# Mutations in a nanobody against a Flavobacterium lipocalin-like domain-containing protein

Target sequence: MKKTLLLLLFFAAQNNFCNAQQSIKKGEIEVTEKNVSKKWVLEDIINPEKTKEEIAELKDMLSYVWLKFNEDKTYSKDFIIVIDGTWTLDKDKKTINTTDKKGKDTWTIHSLTKDRITLSLNDSKQKVVLKAG

Starting nanobody (VHH): QVQLQESGGGLVQPGGSLRLSCAASGDIFGILDMGWYRQAPGHQRELVAVKGNGGRTIYTESVKGRFTISRDNARKMVYLQMNSLKPEDTAVYYCNAKVILRGGDIFDVDEYWGQGTQVTVSS

Predicted starting complex, target first:
Amino acid sequence: MKKTLLLLLFFAAQNNFCNAQQSIKKGEIEVTEKNVSKKWVLEDIINPEKTKEEIAELKDMLSYVWLKFNEDKTYSKDFIIVIDGTWTLDKDKKTINTTDKKGKDTWTIHSLTKDRITLSLNDSKQKVVLKAG
Amino acid sequence: QVQLQESGGGLVQPGGSLRLSCAASGDIFGILDMGWYRQAPGHQRELVAVKGNGGRTIYTESVKGRFTISRDNARKMVYLQMNSLKPEDTAVYYCNAKVILRGGDIFDVDEYWGQGTQVTVSS
Repeated sequence: MKKTLLLLLFFAAQNNFCNAQQSIKKGEIEVTEKNVSKKWVLEDIINPEKTKEEIAELKDMLSYVWLKFNEDKTYSKDFIIVIDGTWTLDKDKKTINTTDKKGKDTWTIHSLTKDRITLSLNDSKQKVVLKAG
Repeated sequence: QVQLQESGGGLVQPGGSLRLSCAASGDIFGILDMGWYRQAPGHQRELVAVKGNGGRTIYTESVKGRFTISRDNARKMVYLQMNSLKPEDTAVYYCNAKVILRGGDIFDVDEYWGQGTQVTVSS
């Protein structure tokens, strides 16, 4: 009984240590409403189903795109026109929900650093990298 | 879905002019790029001219100074004014549009092609 309990405590401690190392390795910061509340300018597009030439063209076409999340839960984006709306960060600290005149969207946060956020939109396999601007 | 409807091709003598037009229709949130590609017999399809947003304009080198691309965003139209035409300009000209569909993902760009219009420059 005592040896089994000791093994379980040891296993739990190792898992916590590995998780902490993984979050520190990339310069990632905690996902909070404050840390997400910035203007984010499109920098890169990651899509394994597209060639390097297709990605380069897409980045060039969309080079003006930005998202802005504000602490007061307002949100705006420039995507052909400037569109305003509202946003929330889910309790899972991975999901941003937006509502605007185009409709509702769900954004998955894959990575957040001081100066970059990586997102995917709805069920898309495509990821976008945005830089704090 | 999106449809591209082309017009303005034909037969012209060297040194002549033609104006191509293309209309985009369908459930479009916005158009990123509209333009023209061409394909001559035995050649690959090549870019001719593209008009993007923010004044972004691209021409292939062989048409610079002779061709002018323009867009009417309200009507979802692109035009190609082709002046000083040469026999080497003989090809099928295809309208192309890169768009964001209404109701689609805003970073997911779709590409559409017209049926093509023949331009023949014959001495």

The site on this lipocalin-like protein takes in a helical stretch from Glu57 to Leu62, a loop bearing Phe79, Ile80 and Ile81, and nearby strands and loops that include Lys102, Trp107 and Leu121. All structures, and all verdicts on binding, come from computation rather than measurement. Numbering is sequential along each chain and follows no antibody scheme. Every mutation is made in the binder, and each design is compared with its parent, the best design up to that point.

Design 1. Arginine 56 to lysine in CDR2 comes with glycine 103 to methionine and phenylalanine 107 to serine in CDR3. Arg56 forms a salt bridge with target Asp60, Gly103 grazes target Lys102, and Phe107 packs against target Val65, Phe79, Trp107 and Val128. Together the mutations leave the predicted hold on the target about as it was, and the parent stays. The pose shifts: Lys56 keeps the bridge, Met103 reaches target Phe79, and Ser107 has only a backbone hydrogen bond to target Lys50. Gains may offset losses, but the effects cannot be separated.

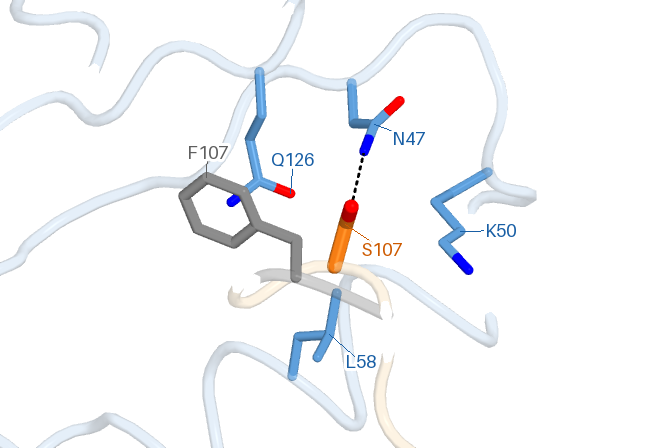
Phenylalanine 107 to serine, with the old binder laid onto the new pose, the old side chain gray, the new one orange, and target Asn47, Lys50, Leu58 and Gln126 blue. Throughout, dashed lines are the polar contacts of just the one model drawn; the discussion ignores those that don't recur across predictions.

Design 2. Aspartate 33 to serine changes a CDR1 residue that rests on target Met61, close to the like charge of target Glu57. The serine form is predicted to grip less tightly and is dropped. No reliable pose emerges, so contacts cannot explain the loss, but removing the charge is apparently not enough to help.

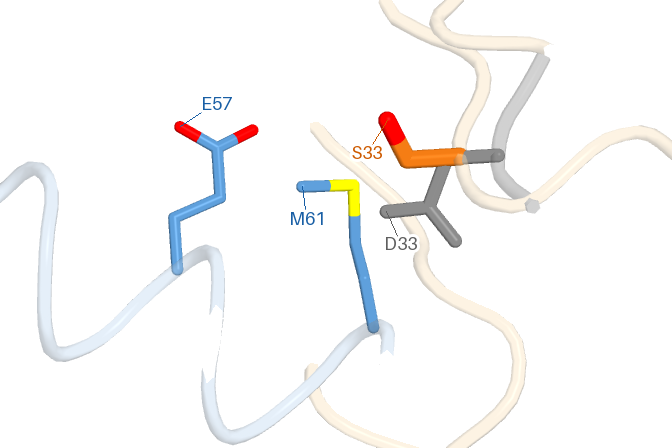
Aspartate 33 to serine, with target Glu57 and Met61.

Design 3. Leucine 32 to phenylalanine enlarges a CDR1 side chain lying against target Met61, Leu62 and Ile80. This binder should bind less avidly than the parent, which is kept. The ring adds target Phe79 to those contacts, while binder Phe29 loses target Ile80. The extra bulk may disturb its neighbor's fit.

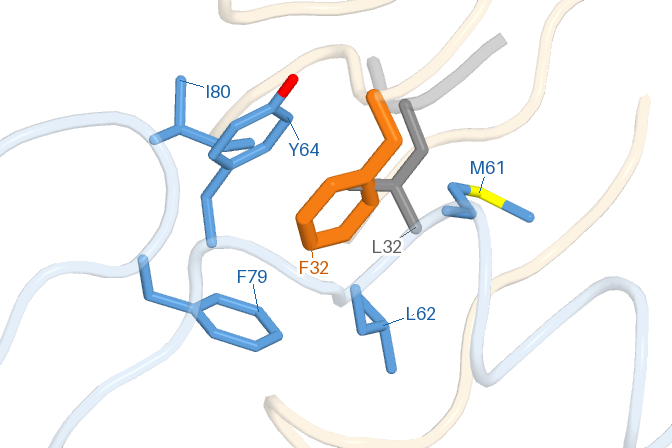
Leucine 32 to phenylalanine, with target Met61, Leu62, Tyr64, Phe79 and Ile80.

Design 4. Glycine 52 to arginine puts a long, positive side chain at a CDR2 position with no steady target contact. The mutation is computed to be beneficial, and this design becomes the parent. Arg52 forms salt bridges with target Glu57 and Asp60 and lies against Met61, although binder Arg56 gives up its packing on Asp60. Charge pairing with the acidic helix probably accounts for the gain.

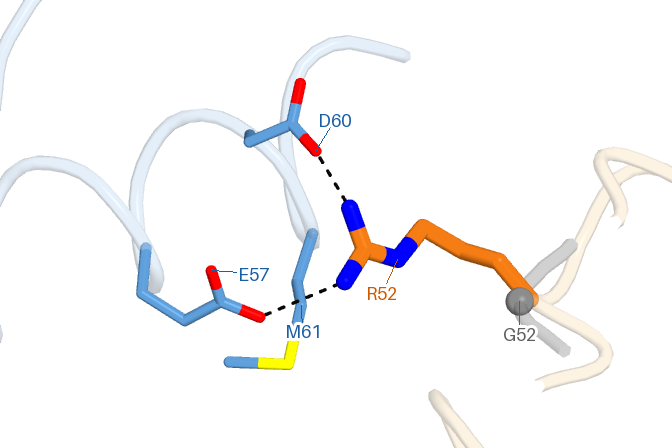
Glycine 52 to arginine, with target Glu57, Asp60 and Met61.

Design 5. Isoleucine 100 to glutamine makes a CDR3 residue polar where it touches target Phe79. It tightens the modelled hold and is carried forward. Gln100 still meets Phe79 and adds a hydrogen bond to target Tyr64, while binder Ile106 loses contact with target Lys102. Glutamine likely suits this spot because its methylenes can pack while its amide reaches a polar partner.

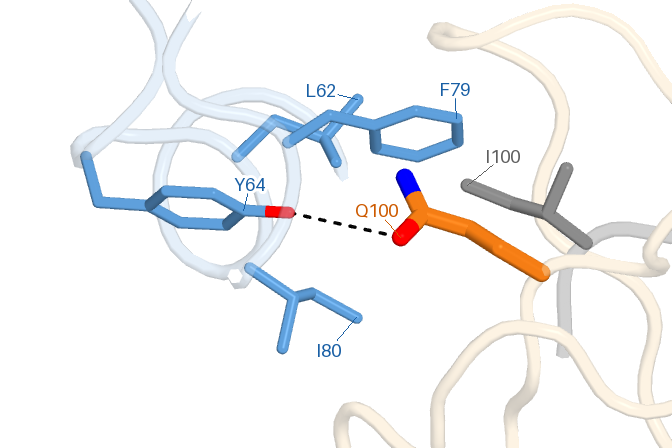
Isoleucine 100 to glutamine, with target Leu62, Tyr64, Phe79 and Ile80.

Design 6. Glycine 104 to alanine adds a methyl group in CDR3, where the glycine only brushes target Lys102. The alanine form is expected to grip about as tightly as the parent and is not adopted. Its contact with Lys102 is just as marginal, so the methyl seems to add nothing.

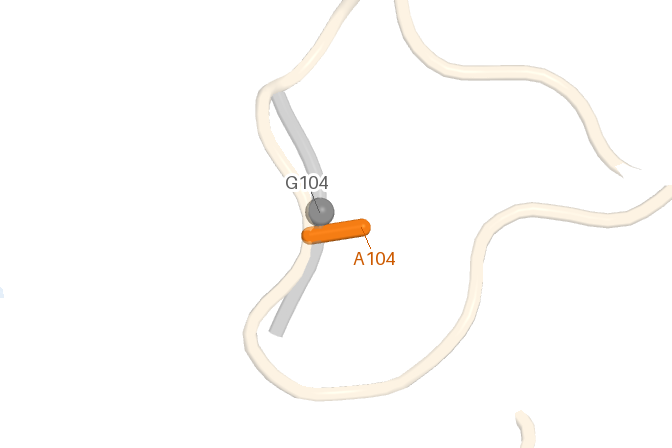
Glycine 104 to alanine, with no target residue near enough to be drawn.

Design 7. Leucine 101 to isoleucine moves the branch point of a CDR3 side chain that hardly reaches target Lys102. The binder should bind less avidly, so the parent stands. Ile101 has no steady target contact, though binder Phe107 gains a backbone hydrogen bond to target Gln126 and binder Asp108 a salt bridge to target Lys50. These contacts do not explain the loss; branching nearer the backbone may strain the loop.

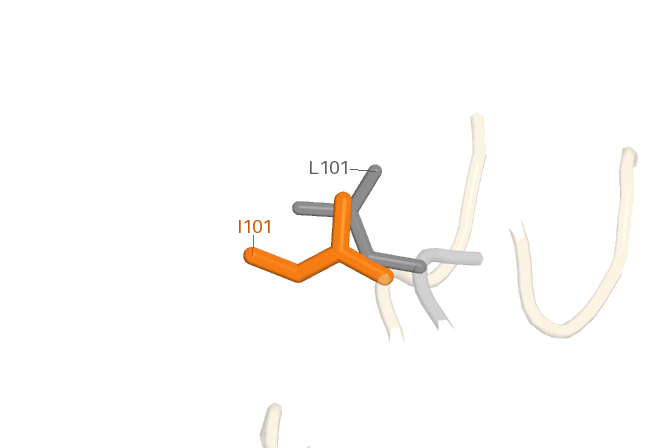
Leucine 101 to isoleucine, with no target residue near enough to be drawn.

Design 8. Arginine 52 to serine shortens the residue that, in this parent, bridges to target Asp60 and packs against Asp60 and Met61. The mutation is predicted to be strongly detrimental and is discarded. Ser52 makes no steady contact, and new CDR3 hydrogen bonds to target Ser124 and Gln126 do not compensate. Like glycine, serine presumably lacks the reach and charge to engage the helix.

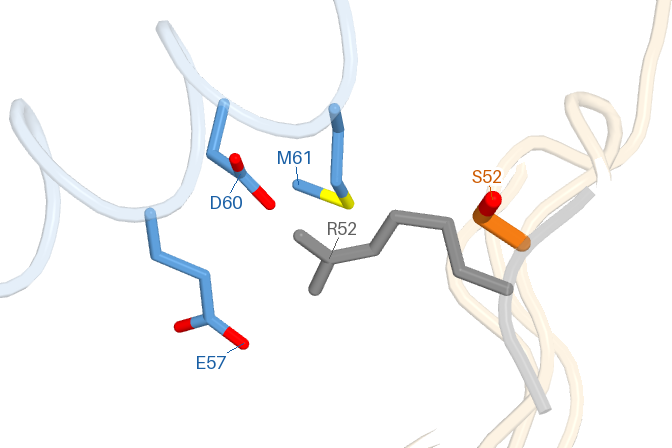
Arginine 52 to serine, with target Glu57, Asp60 and Met61.

Design 9. Aspartate 105 to glutamate lengthens a CDR3 residue that packs against target Leu121 and hydrogen-bonds to target Asn122, near the target's own Asp105. It leaves the computed hold far looser, and the parent remains. The complex cannot be placed with confidence, so any reason is tentative. The longer side chain may miss Asn122 or bring the like charges closer.

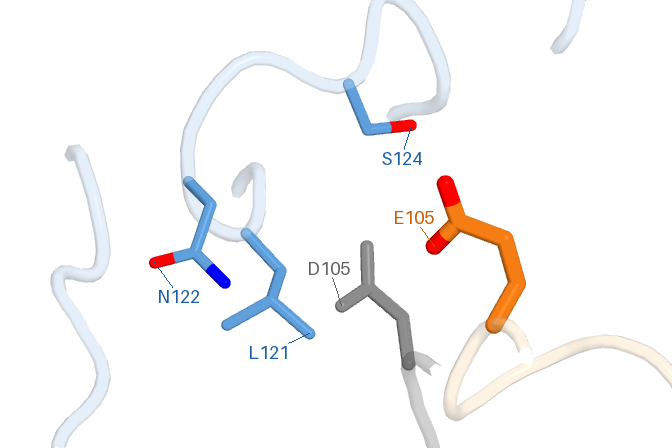
Aspartate 105 to glutamate in the binder, with target Leu121, Asn122 and Ser124.

Design 10. Glycine 30 to phenylalanine adds a ring in CDR1 where the glycine skims target Ile80. This form is predicted to grip far less tightly and is set aside. Phe30 packs against Ile80, but the pose shifts: binder Phe29 loses target Ile83, binder Leu32 loses Ile80, and binder Arg56 loses its bridge to target Asp60. There may be too little room here, or the loop may need glycine's flexibility.

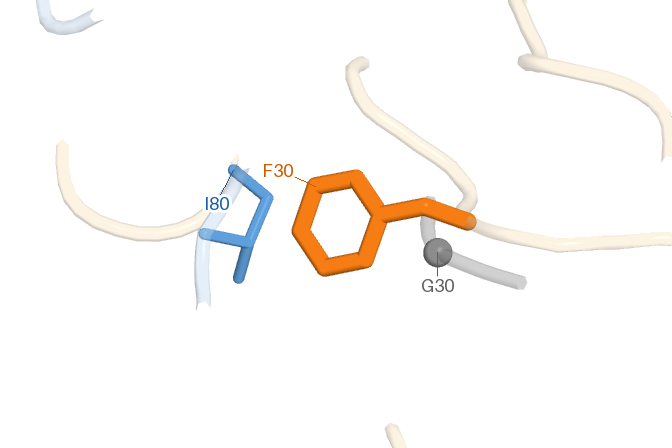
Glycine 30 to phenylalanine, with target Ile80.

Design 11. Isoleucine 106 to alanine trims a CDR3 side chain seated against target Lys77, Phe79 and Leu121. The binder should bind far less avidly, and the parent is retained. Ala106 keeps only Phe79, although binder Gln100 picks up target Ile80. A methyl group probably leaves this largely nonpolar space underfilled.

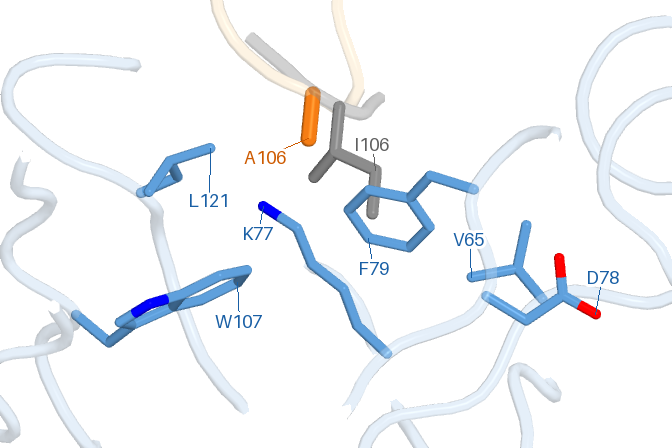
Isoleucine 106 to alanine, with target Val65, Lys77, Phe79, Trp107 and Leu121.

Design 12. Phenylalanine 29 to serine removes a CDR1 ring that contacts target Phe79, Ile83 and Lys102. The mutation is computed to be detrimental and is not kept. Ser29 touches only Phe79, which suggests that a large side chain is needed to cover this patch.

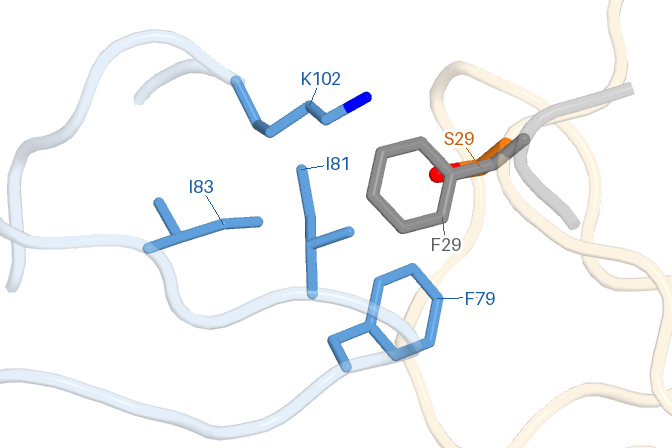
Phenylalanine 29 to serine, with target Phe79, Ile81, Ile83 and Lys102.

Design 13. Isoleucine 106 to threonine puts a smaller, polar, branched residue in the position that packs against target Lys77, Phe79 and Leu121. It loosens the predicted hold, and the parent stays. Thr106 keeps Phe79 and hydrogen-bonds to Lys77 but loses Leu121. The penalty is smaller than with alanine, yet the hydrogen bond does not seem to repay the lost nonpolar bulk.

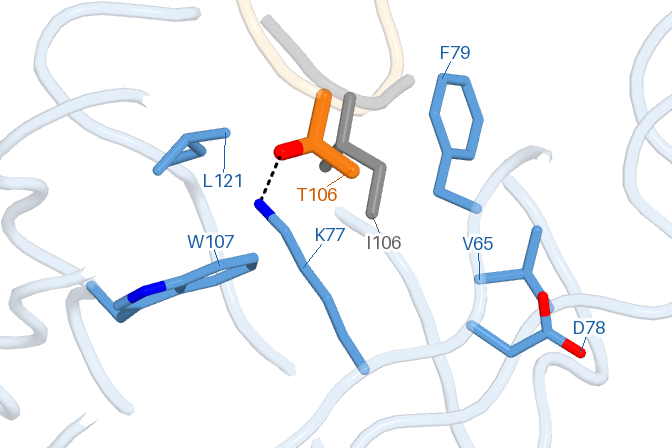
Isoleucine 106 to threonine, with target Val65, Lys77, Phe79, Trp107 and Leu121.

Design 14. Phenylalanine 29 to tryptophan enlarges the ring that lies on target Phe79, Ile83 and Lys102. The tryptophan form is predicted to grip more tightly and becomes the parent. Trp29 keeps those contacts, extends to target Ile80 and Ile81, and hydrogen-bonds to the backbone of Phe79, while binder Leu32 lets go of Ile80. The indole's broad face and NH donor probably both help, consistent with the loss seen with serine.

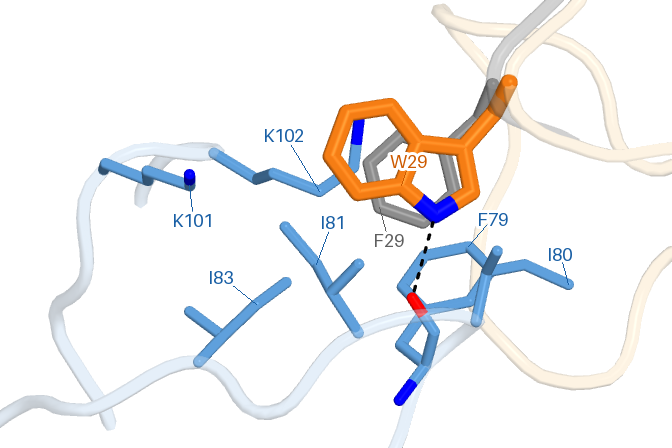
Phenylalanine 29 to tryptophan, with target Phe79, Ile80, Ile81, Ile83 and Lys102.

Design 15. Aspartate 33 to asparagine is combined with isoleucine 58 to glutamate in CDR2 and arginine 102 to serine in CDR3. Asp33 sits on target Met61 near Glu57, Ile58 has no steady contact, and Arg102 makes a backbone hydrogen bond to target Lys102. This binder should bind more avidly, and all three mutations are carried forward. Asn33 keeps Met61 without the charge clash, Glu58 stays clear of the target, and Ser102 keeps the backbone bond. Binder Ile106 gains contact with target Lys77, and binder Arg52 loses Met61. Relieving repulsion while keeping aspartate's shape, which serine does not, is a plausible reason, but no single mutation can be credited.

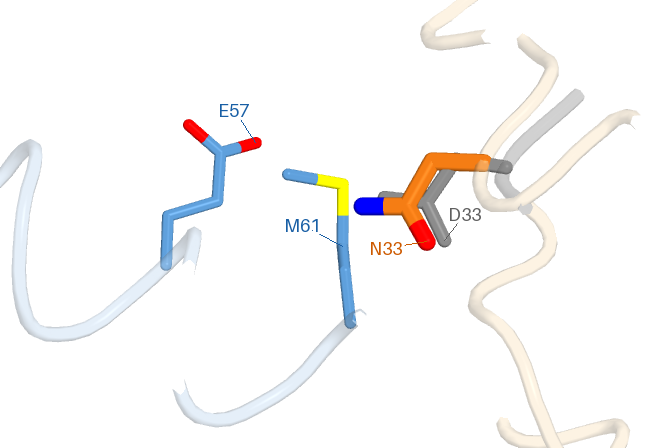
Aspartate 33 to asparagine, with target Glu57 and Met61.

Design 16. Leucine 32 to phenylalanine, serine 102 to alanine and isoleucine 106 to serine are made together. Leu32 touches target Met61, Ser102 bonds through its backbone to target Lys102, and Ile106 packs against target Val65, Lys77 and Phe79. The combination is predicted to be strongly detrimental and is dropped. Phe32 adds target Leu62 and Ile80, Ala102 keeps the backbone bond, and Ser106 hydrogen-bonds to Lys77 but packs only against Phe79. Binder Trp29 loses its hydrogen bond and its packing on Phe79 and Ile80. Earlier designs cast suspicion on both the ring at 32 and the small residue at 106, though their shares are unknown.

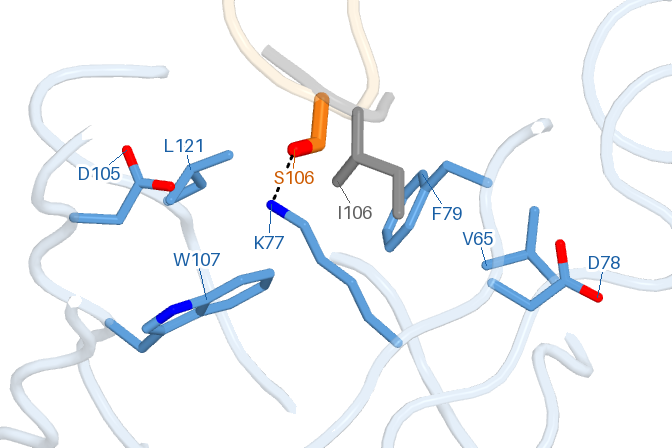
Isoleucine 106 to serine, with target Val65, Lys77, Phe79, Trp107 and Leu121.

Design 17. Serine 102 to aspartate places a negative charge on the residue whose backbone bonds to target Lys102. It leaves the modelled hold about as it was, and the parent is kept. Asp102 only grazes the lysine and forms no salt bridge, which may be why the charge brings no gain. Binder Phe107 picks up target Leu121, while binder Ile106 loses target Lys77.

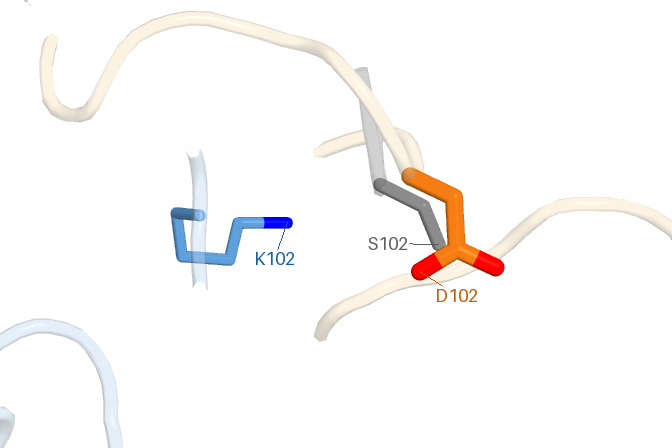
Serine 102 to aspartate in the binder, with target Lys102.

Design 18. Glycine 30 to methionine offers a flexible side chain at the position that skims target Ile80. This form is expected to grip far less tightly and is not adopted. Met30 packs against Ile80 with no other contact changing, so the contacts do not explain the loss. Phenylalanine fares similarly, again suggesting a need for glycine's small size or backbone freedom.

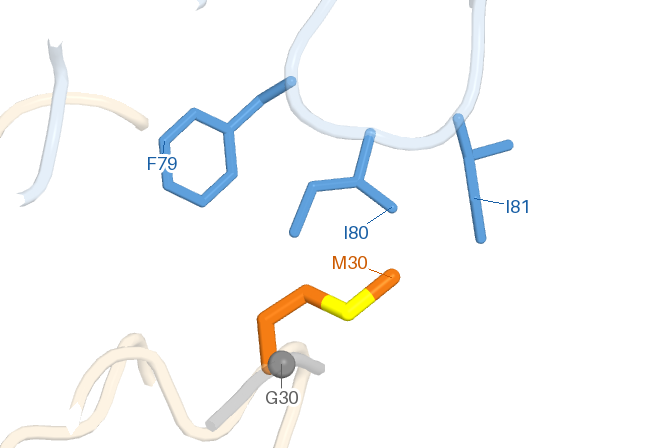
Glycine 30 to methionine, with target Phe79, Ile80 and Ile81.

The best design overall is design 15, which differs from the start by Trp29, Asn33, Arg52, Glu58, Gln100 and Ser102. It is predicted to bind far better than the starting nanobody, and its interface is modelled with confidence.

Final sequence: QVQLQESGGGLVQPGGSLRLSCAASGDIWGILNMGWYRQAPGHQRELVAVKRNGGRTEYTESVKGRFTISRDNARKMVYLQMNSLKPEDTAVYYCNAKVQLSGGDIFDVDEYWGQGTQVTVSS

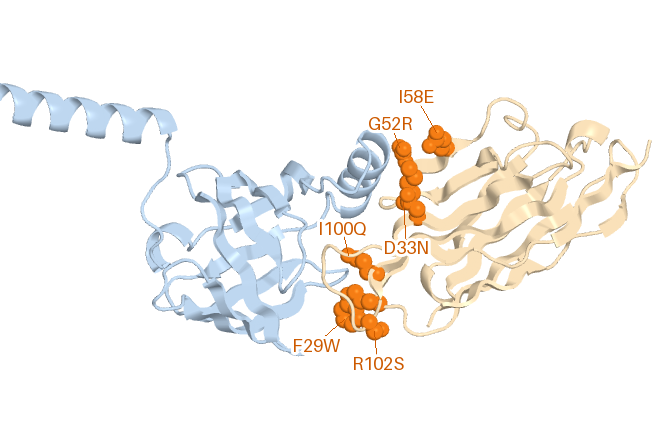
The whole final complex, with the target pale blue, the binder pale orange, and side chains that differ from the start as orange spheres.

The predictions favor a binder that covers the target's nonpolar surface around Phe79 and pairs positive charges with its acidic helix. For the nonpolar surface, they favor a large aromatic at binder position 29, with tryptophan the best tried, and a bulky aliphatic at 106, where isoleucine beats alanine and threonine. Glutamine at 100 both packs against target Phe79 and bonds to target Tyr64. Binder Phe107 and Val109 extend the packing toward target Trp107 and Leu58, though neither is tested alone.

At the helix, the predictions favor arginine at binder position 52, facing target Asp60. Binder Arg56 and Lys98 add salt bridges to target Asp60 and Glu57. Asparagine at binder position 33 is compatible with this acidic surface, but its benefit is not isolated.

Binder positions 102 and 104 tolerate the small changes tried, while Gly30, Leu32, Leu101 and Asp105 are best left as they are. The predictions argue against bulk at 30 or 32, serine at 33, isoleucine at 101, glutamate at 105, and shrinking the side chains at 29, 52 or 106.